# Side-chain swaps in a minibinder against a Thermoplasma phosphatase

The target is the probable D-glycero-D-manno-heptose-1,7-bisphosphate 7-phosphatase from Thermoplasma volcanium.

Target sequence: MKTLFIDRDGTINKDCPYCHNPSDLFIYPDAVDLLQRYQDDGFRIIIVTNQSGIGRGYFTESQFKEFSDFMNDKLKENGIVISAIYYCPHKPEDSCNCRKPETGLFSEVLEDYKVDIPSSIVVGDRNEIDGEFARRIKLPFRLLRH

Starting binder sequence: RFESREELEEMLRIGRRYFKLYTEEQLRGYYEELGERVGDDEEMRRLLERVKREVLAEHRRYKAQ

Predicted starting complex, target first:
């Protein structure tokens, strides 16, 4: 299945460093439109996000999941389905293999999903993180900035 | 700054299409941010204010259901 790999904070929702309360959520209208257009074109939507706030102790994995569920429910109210969220909980200094632009989260997706790689794409708001991630996994990259 | 009137029109269309995702406060904030990008262009300002008024009215009717 062709797949949209999309960043969350700063791409789908307004970036709010270490925010985790549902009341902090603002989904960008142009991001919603982009998600709708890809879904209408037969793409599965998978979020791939760095969440160092977990590793830094600013919020828990449970709080992250609650915020994520709230966002996904809001998108579903407008007919947009997020198939999965893959995230890296580590601090940059942890030197893990899953913090973008490292490719570990993509490998995890491939273990769980049959991806039509030639037809898939990466969307994000930062060339040096999301664009480099896309380059390393050899997918096209589309920049979405707000 | 918008590069063209067409860019503003697209952002207004998108906000109108997806207004159900937002609270009234969030919609007002969205239109305020667009207004900052419009600057001193009177024609664009009139368009923005008209669409904002229409969408907020539609939003209130939706919430009253």

Every structure and outcome here is computed rather than measured, so effects on binding are at best informed guesses.

## Trial 1: R17K

The starting design is the first reference. Its R17, on helix 1, only grazes target D33 and Q36. What does lysine do here?

Prediction: The swap is expected to help, and it joins the reference. K17 forms a salt bridge with target D33, perhaps because the shorter side chain places its positive charge better.

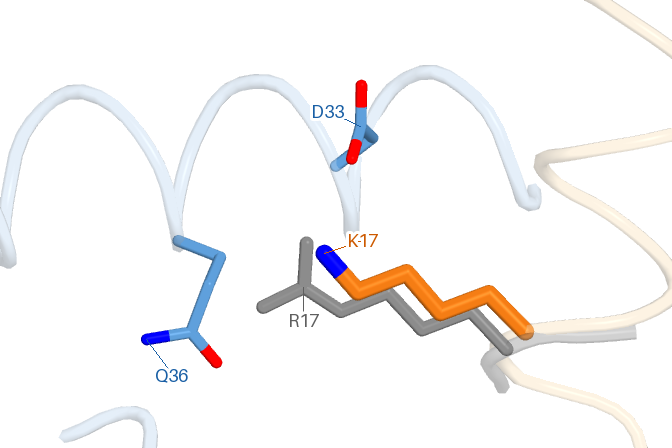
R17K beside target D33 and Q36, with the old side chain gray, the new one orange and target residues blue. These views use one predicted model apiece and draw its polar contacts as dashes; the description keeps to bonds found in a majority of the models.

## Trial 2: R13D, K17Y, Y18I and Y22L

Binder R13 and K17 pair with target D33, though R13 also nears the target's positive R37. Binder Y18 lies against target V32, D33 and N78 and hydrogen-bonds to D33. In the binder's loop, Y22 contacts target F26, I27 and P29 and hydrogen-bonds to the I27 backbone. What if all four change?

Prediction: A large predicted loss, so the reference stays. The binder cannot be placed reliably, leaving its new contacts unknown. Removing so many partners of D33 may matter, but no single swap can be blamed.

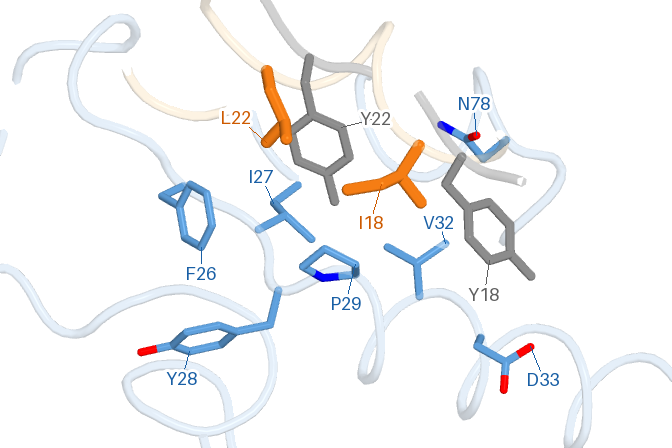
Y18I and Y22L with target F26 through P29, V32, D33 and N78.

## Trial 3: M11I, E33Y, R37Q and V38A

Binder M11, on helix 1, rests against target D30. On helix 2, E33 forms a salt bridge with target K14, while binder R37 and V38 make no lasting contact. How does this combination fare?

Prediction: It is expected to hurt and is dropped. None of the new residues holds onto the target, and binder R13 and I14 let go of target D33 and D30, respectively. The thinner interface may explain the loss, though the swaps' shares are unclear.

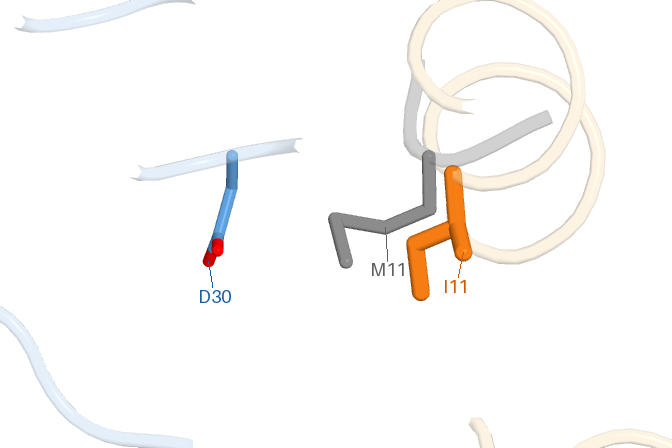
M11I beside target D30.

## Trial 4: L21M

Binder L21, late in helix 1, nestles against target V32, K74 and N78. How does unbranched methionine compare?

Prediction: A predicted gain, carried into the reference. M21 keeps the V32 and N78 contacts and makes a backbone hydrogen bond to target K74. Its flexibility may let the helix end settle more comfortably.

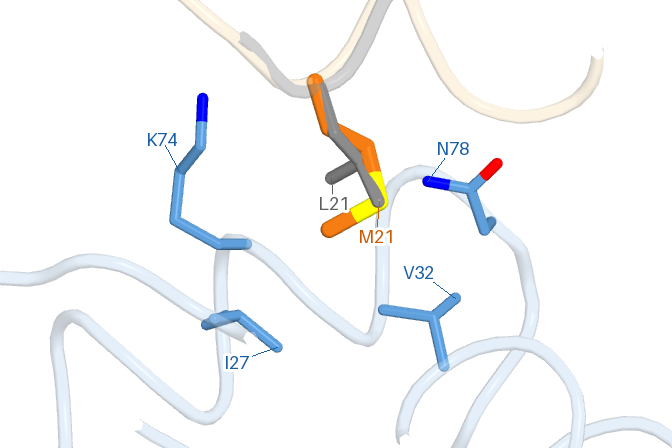
L21M among target I27, V32, K74 and N78.

## Trial 5: V38A

Binder V38, on helix 2, has no regular partner on the target. Does trimming it to alanine matter?

Prediction: Little change is expected, and the reference stands. A38 is equally uninvolved, which probably explains the result. Elsewhere, binder E3 gains a salt bridge with target R145, and M21 loses its hydrogen bond.

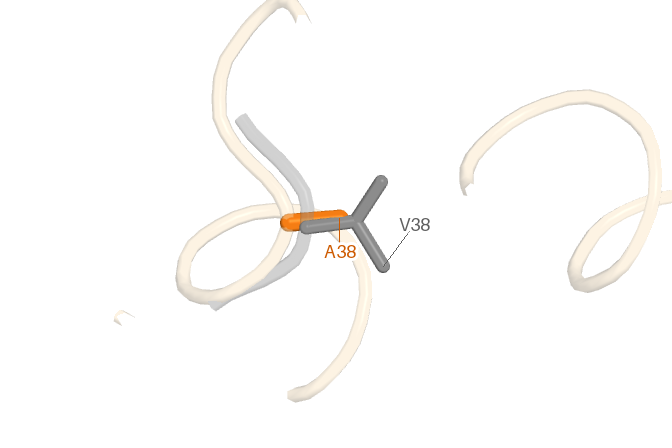
V38A, with no target residue near enough to show.

## Trial 6: Y22M

The binder's Y22 leans on target F26 and P29 and hydrogen-bonds to the I27 backbone. What happens with methionine in this loop position?

Prediction: The swap is expected to hurt badly, so Y22 stays. M22 still meets F26 and P29, but the hydrogen bond disappears, and binder M21 and Y30 lose contacts too. The rigid ring and its hydroxyl probably anchor this region.

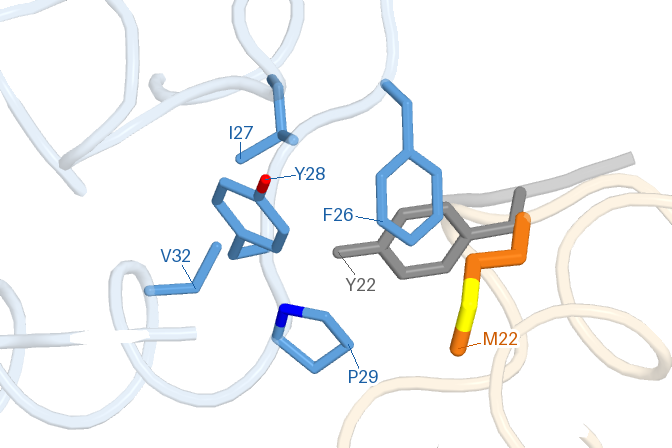
Y22M with target F26 through P29 and V32.

## Trial 7: I14K

Binder I14, on helix 1, covers target P29, D30 and D33. What does a positive charge do beside these aspartates?

Prediction: The result is about even, and the reference keeps I14. The lysine covers the same residues and forms a salt bridge with target D33, while binder R13 loses its own. One bridge may simply replace another.

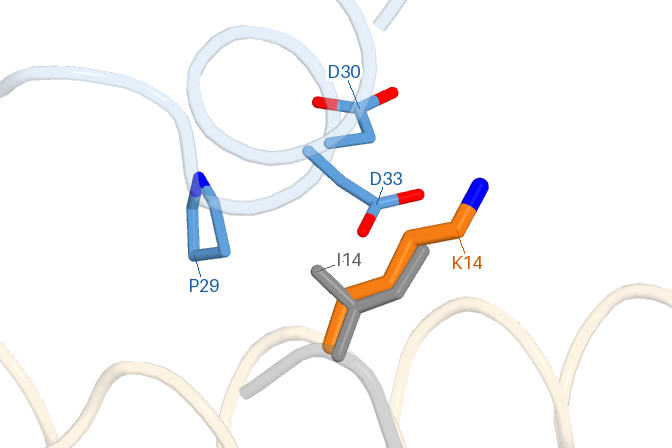
I14K against target P29, D30 and D33.

## Trial 8: Y18S

Binder Y18 reaches from helix 1 to target V32 and D33, hydrogen-bonding to the latter. Serine is smaller but also has a hydroxyl. How does it perform?

Prediction: The predicted loss is large, and the swap is discarded. S18 only brushes target P29, V32 and N78, and binder K17 loses its salt bridge. Serine seems too short to supply either tyrosine's packing or its hydrogen bond.

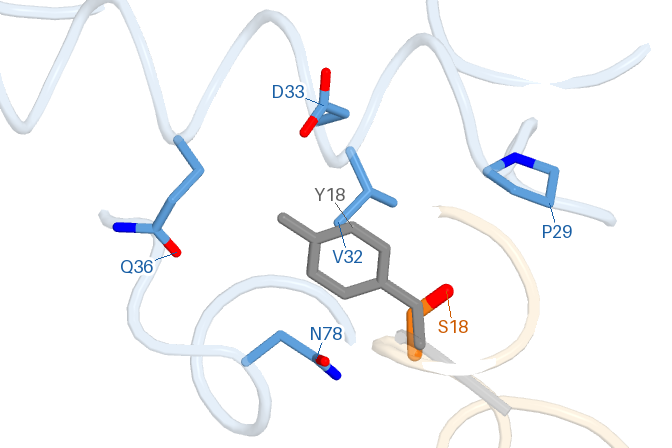
Y18S with target P29, V32, D33, Q36 and N78.

## Trial 9: Y30V

From helix 2, binder Y30 lies across target F26 and P29. What follows from a compact, hydrophobic valine?

Prediction: Valine is expected to hurt and is not kept. It touches F26 but misses P29, and several helix 1 contacts lapse. Spanning both target rings likely takes a larger side chain.

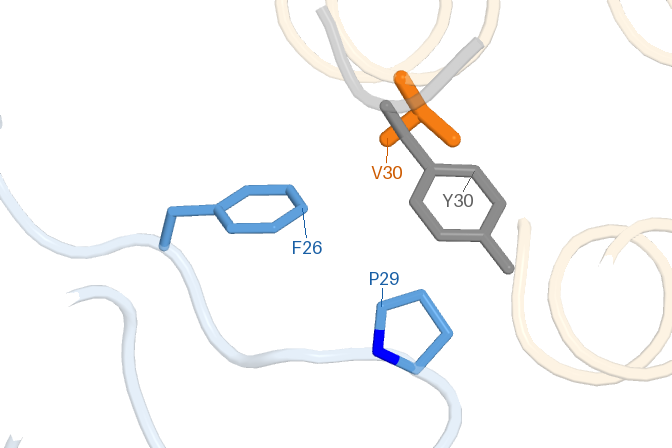
Y30V beside target F26 and P29.

## Trial 10: R37Q

The binder's R37 makes no persistent target contact. Does neutral glutamine make a difference?

Prediction: Essentially none is expected, so the reference is unchanged. Q37 also finds no partner, suggesting that this charge contributes little.

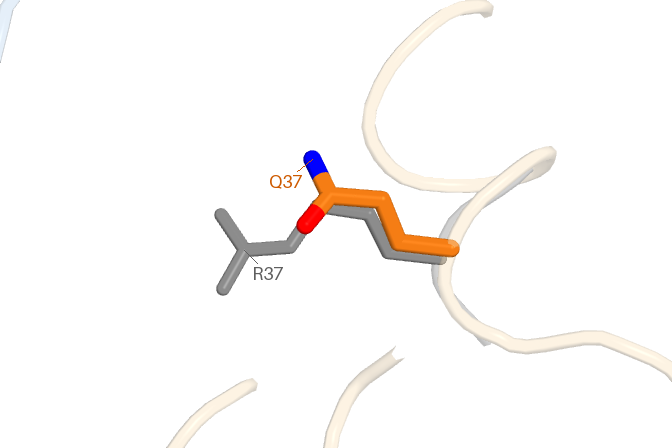
Binder R37Q, with no target residue in drawing range.

## Trial 11: I14N

Binder I14 presents a nonpolar surface to target P29, D30 and D33. What about polar asparagine?

Prediction: A predicted tie, which leaves I14 in place. N14 retains the packing and hydrogen-bonds to target D30, but binder M11 and R13 lose their contacts with D30 and D33. These effects may cancel.

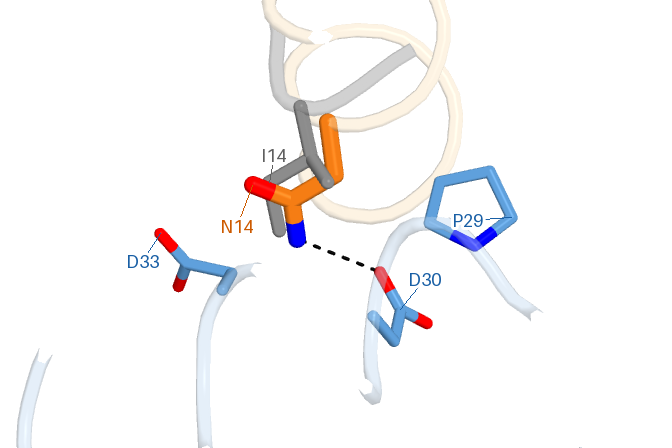
I14N against target P29, D30 and D33.

## Trial 12: Y18R

Binder Y18 touches target V32 and hydrogen-bonds to the negatively charged D33. How does a long, positive arginine fare there?

Prediction: It brings a predicted loss, and Y18 remains. R18 reaches V32 but forms no salt bridge with D33. That remaining packing may be why it costs less than serine.

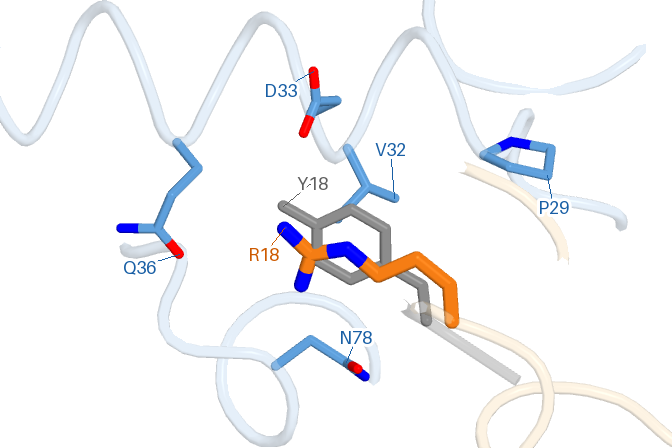
Y18R with target P29, V32, D33, Q36 and N78.

## Trial 13: M11A

Binder M11 sits against target D30. What if it shrinks to alanine?

Prediction: Expected binding hardly moves, and the reference holds. A11 no longer reaches D30 consistently, suggesting that methionine's contact is worth little.

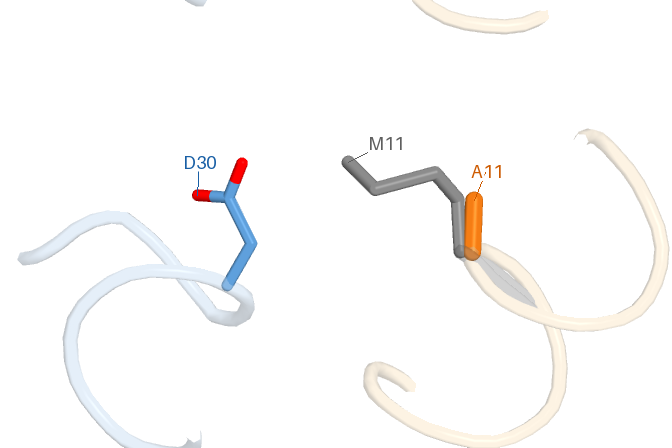
M11A beside target D30.

## Trial 14: G15A, F19Y, Q26E and E33M

On binder helix 1, G15 skims target P29 and F19 has no stable contact. On helix 2, Q26 touches target F26 and hydrogen-bonds to the L25 backbone, while E33 pairs with target K14. What is the net effect of these swaps?

Prediction: A slight predicted gain, and all four enter the reference. A15 now rests on target P29 and M33 on target Y28, while Y19 stays uninvolved. E26 keeps the F26 contact, but the L25 hydrogen bond and K14 salt bridge are gone. New packing may outweigh lost polar contacts, though no swap can be credited alone.

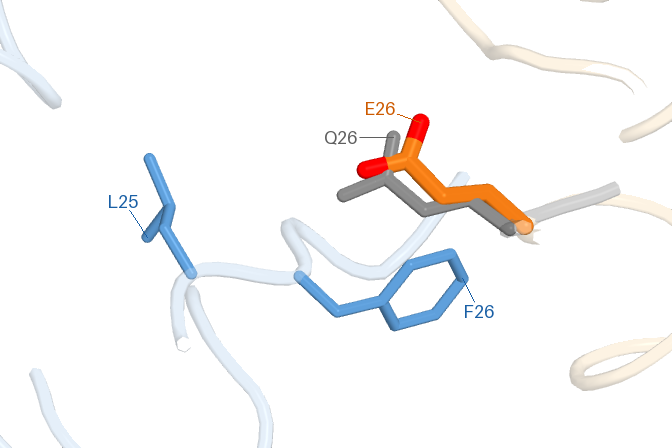
Q26E beside target L25 and F26.

## Trial 15: M11L

Binder M11 still contacts target D30. How does branched leucine compare?

Prediction: Leucine is expected to help slightly and becomes part of the reference. It touches the same D30, so the contacts do not explain the gain.

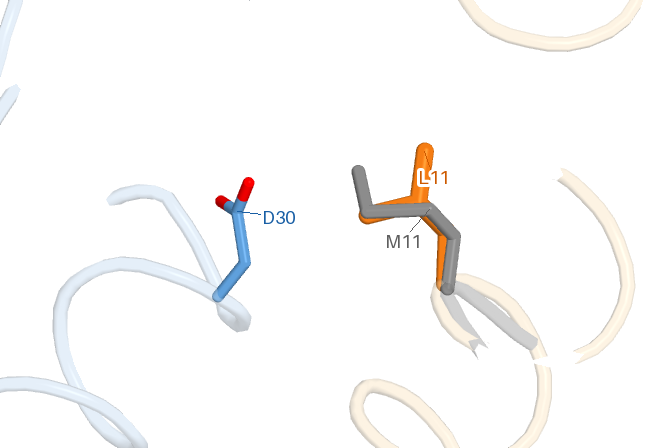
M11L beside target D30.

## Trial 16: R37S

In this reference, binder R37 just grazes target H146. What does a small serine change?

Prediction: The swap looks neutral and is not adopted. S37 loses that faint contact, which probably adds little.

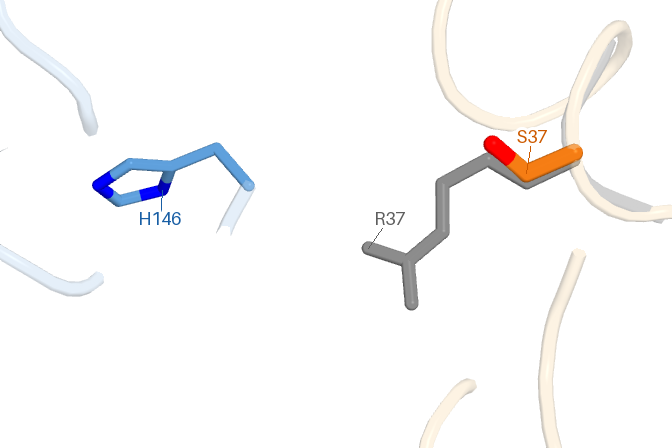
Binder R37S near target H146.

## Trial 17: R37H

Binder R37 lies at the fringe of target H146. What about a histidine ring in its place?

Prediction: No clear change is expected, and the reference keeps arginine. H37 meets H146 just as lightly. Elsewhere, binder Y18 picks up target N78, while M21 releases K74 and N78.

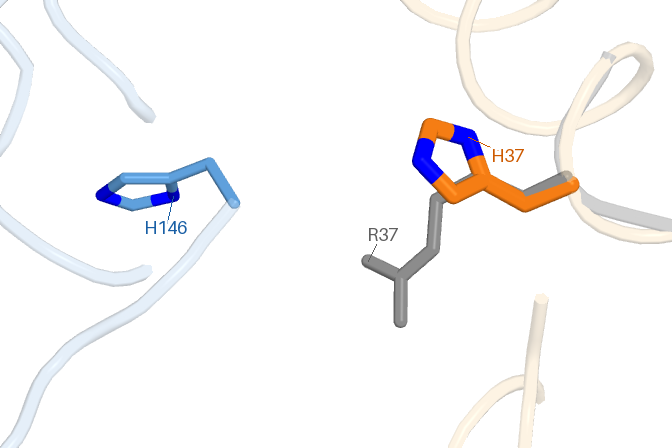
Binder R37H near target H146.

## Trial 18: L11H

Binder L11 leans against target D30. How does the more polar histidine suit this spot?

Prediction: It is expected to hurt, so L11 stays. H11 scarcely reaches D30, and among other shifts binder M33 leaves target Y28. Since alanine is tolerated in an earlier reference, an awkward fit of the ring is a likelier cause than the weaker D30 contact alone.

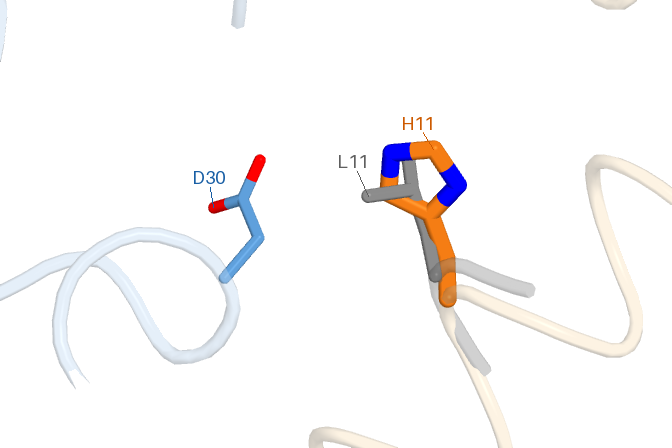
L11H beside target D30.

## What this target wants from a binder

The best design is the reference from trial 15, carrying M11L, G15A, R17K, F19Y, L21M, Q26E and E33M. It shows a large predicted gain over the start, and its interface is modelled with confidence.

Final binder sequence: RFESREELEELLRIARKYYKMYTEEELRGYYEMLGERVGDDEEMRRLLERVKREVLAEHRRYKAQ

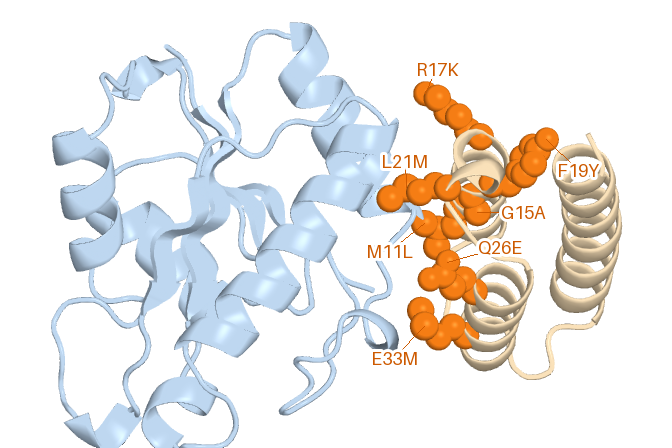
The final complex, with the target pale blue, the binder pale orange and side chains that differ from the start as orange spheres.

The predictions favor an interface built on binder tyrosines. Y18 covers target V32 and hydrogen-bonds to D33, Y22 lies on target F26 and P29 and hydrogen-bonds to the I27 backbone, and Y30 spans the same F26 and P29. Every replacement tried at these positions is expected to hurt, with Y18S and Y22M the costliest single swaps.

Around that core, they favor lysine at binder position 17 to pair with target D33, flexible methionine at 21 against target V32, K74 and N78, and, slightly, leucine at 11 against target D30, where histidine is disfavored. Nonpolar A15 and M33, facing target P29 and Y28, have support only as part of a group.

Binder positions 14, 37 and 38 tolerate the single swaps tried without benefiting. Even a new salt bridge or hydrogen bond from position 14 brings no predicted gain, so the predictions favor preserving the tyrosines and refining the fit around them over simply adding polar contacts.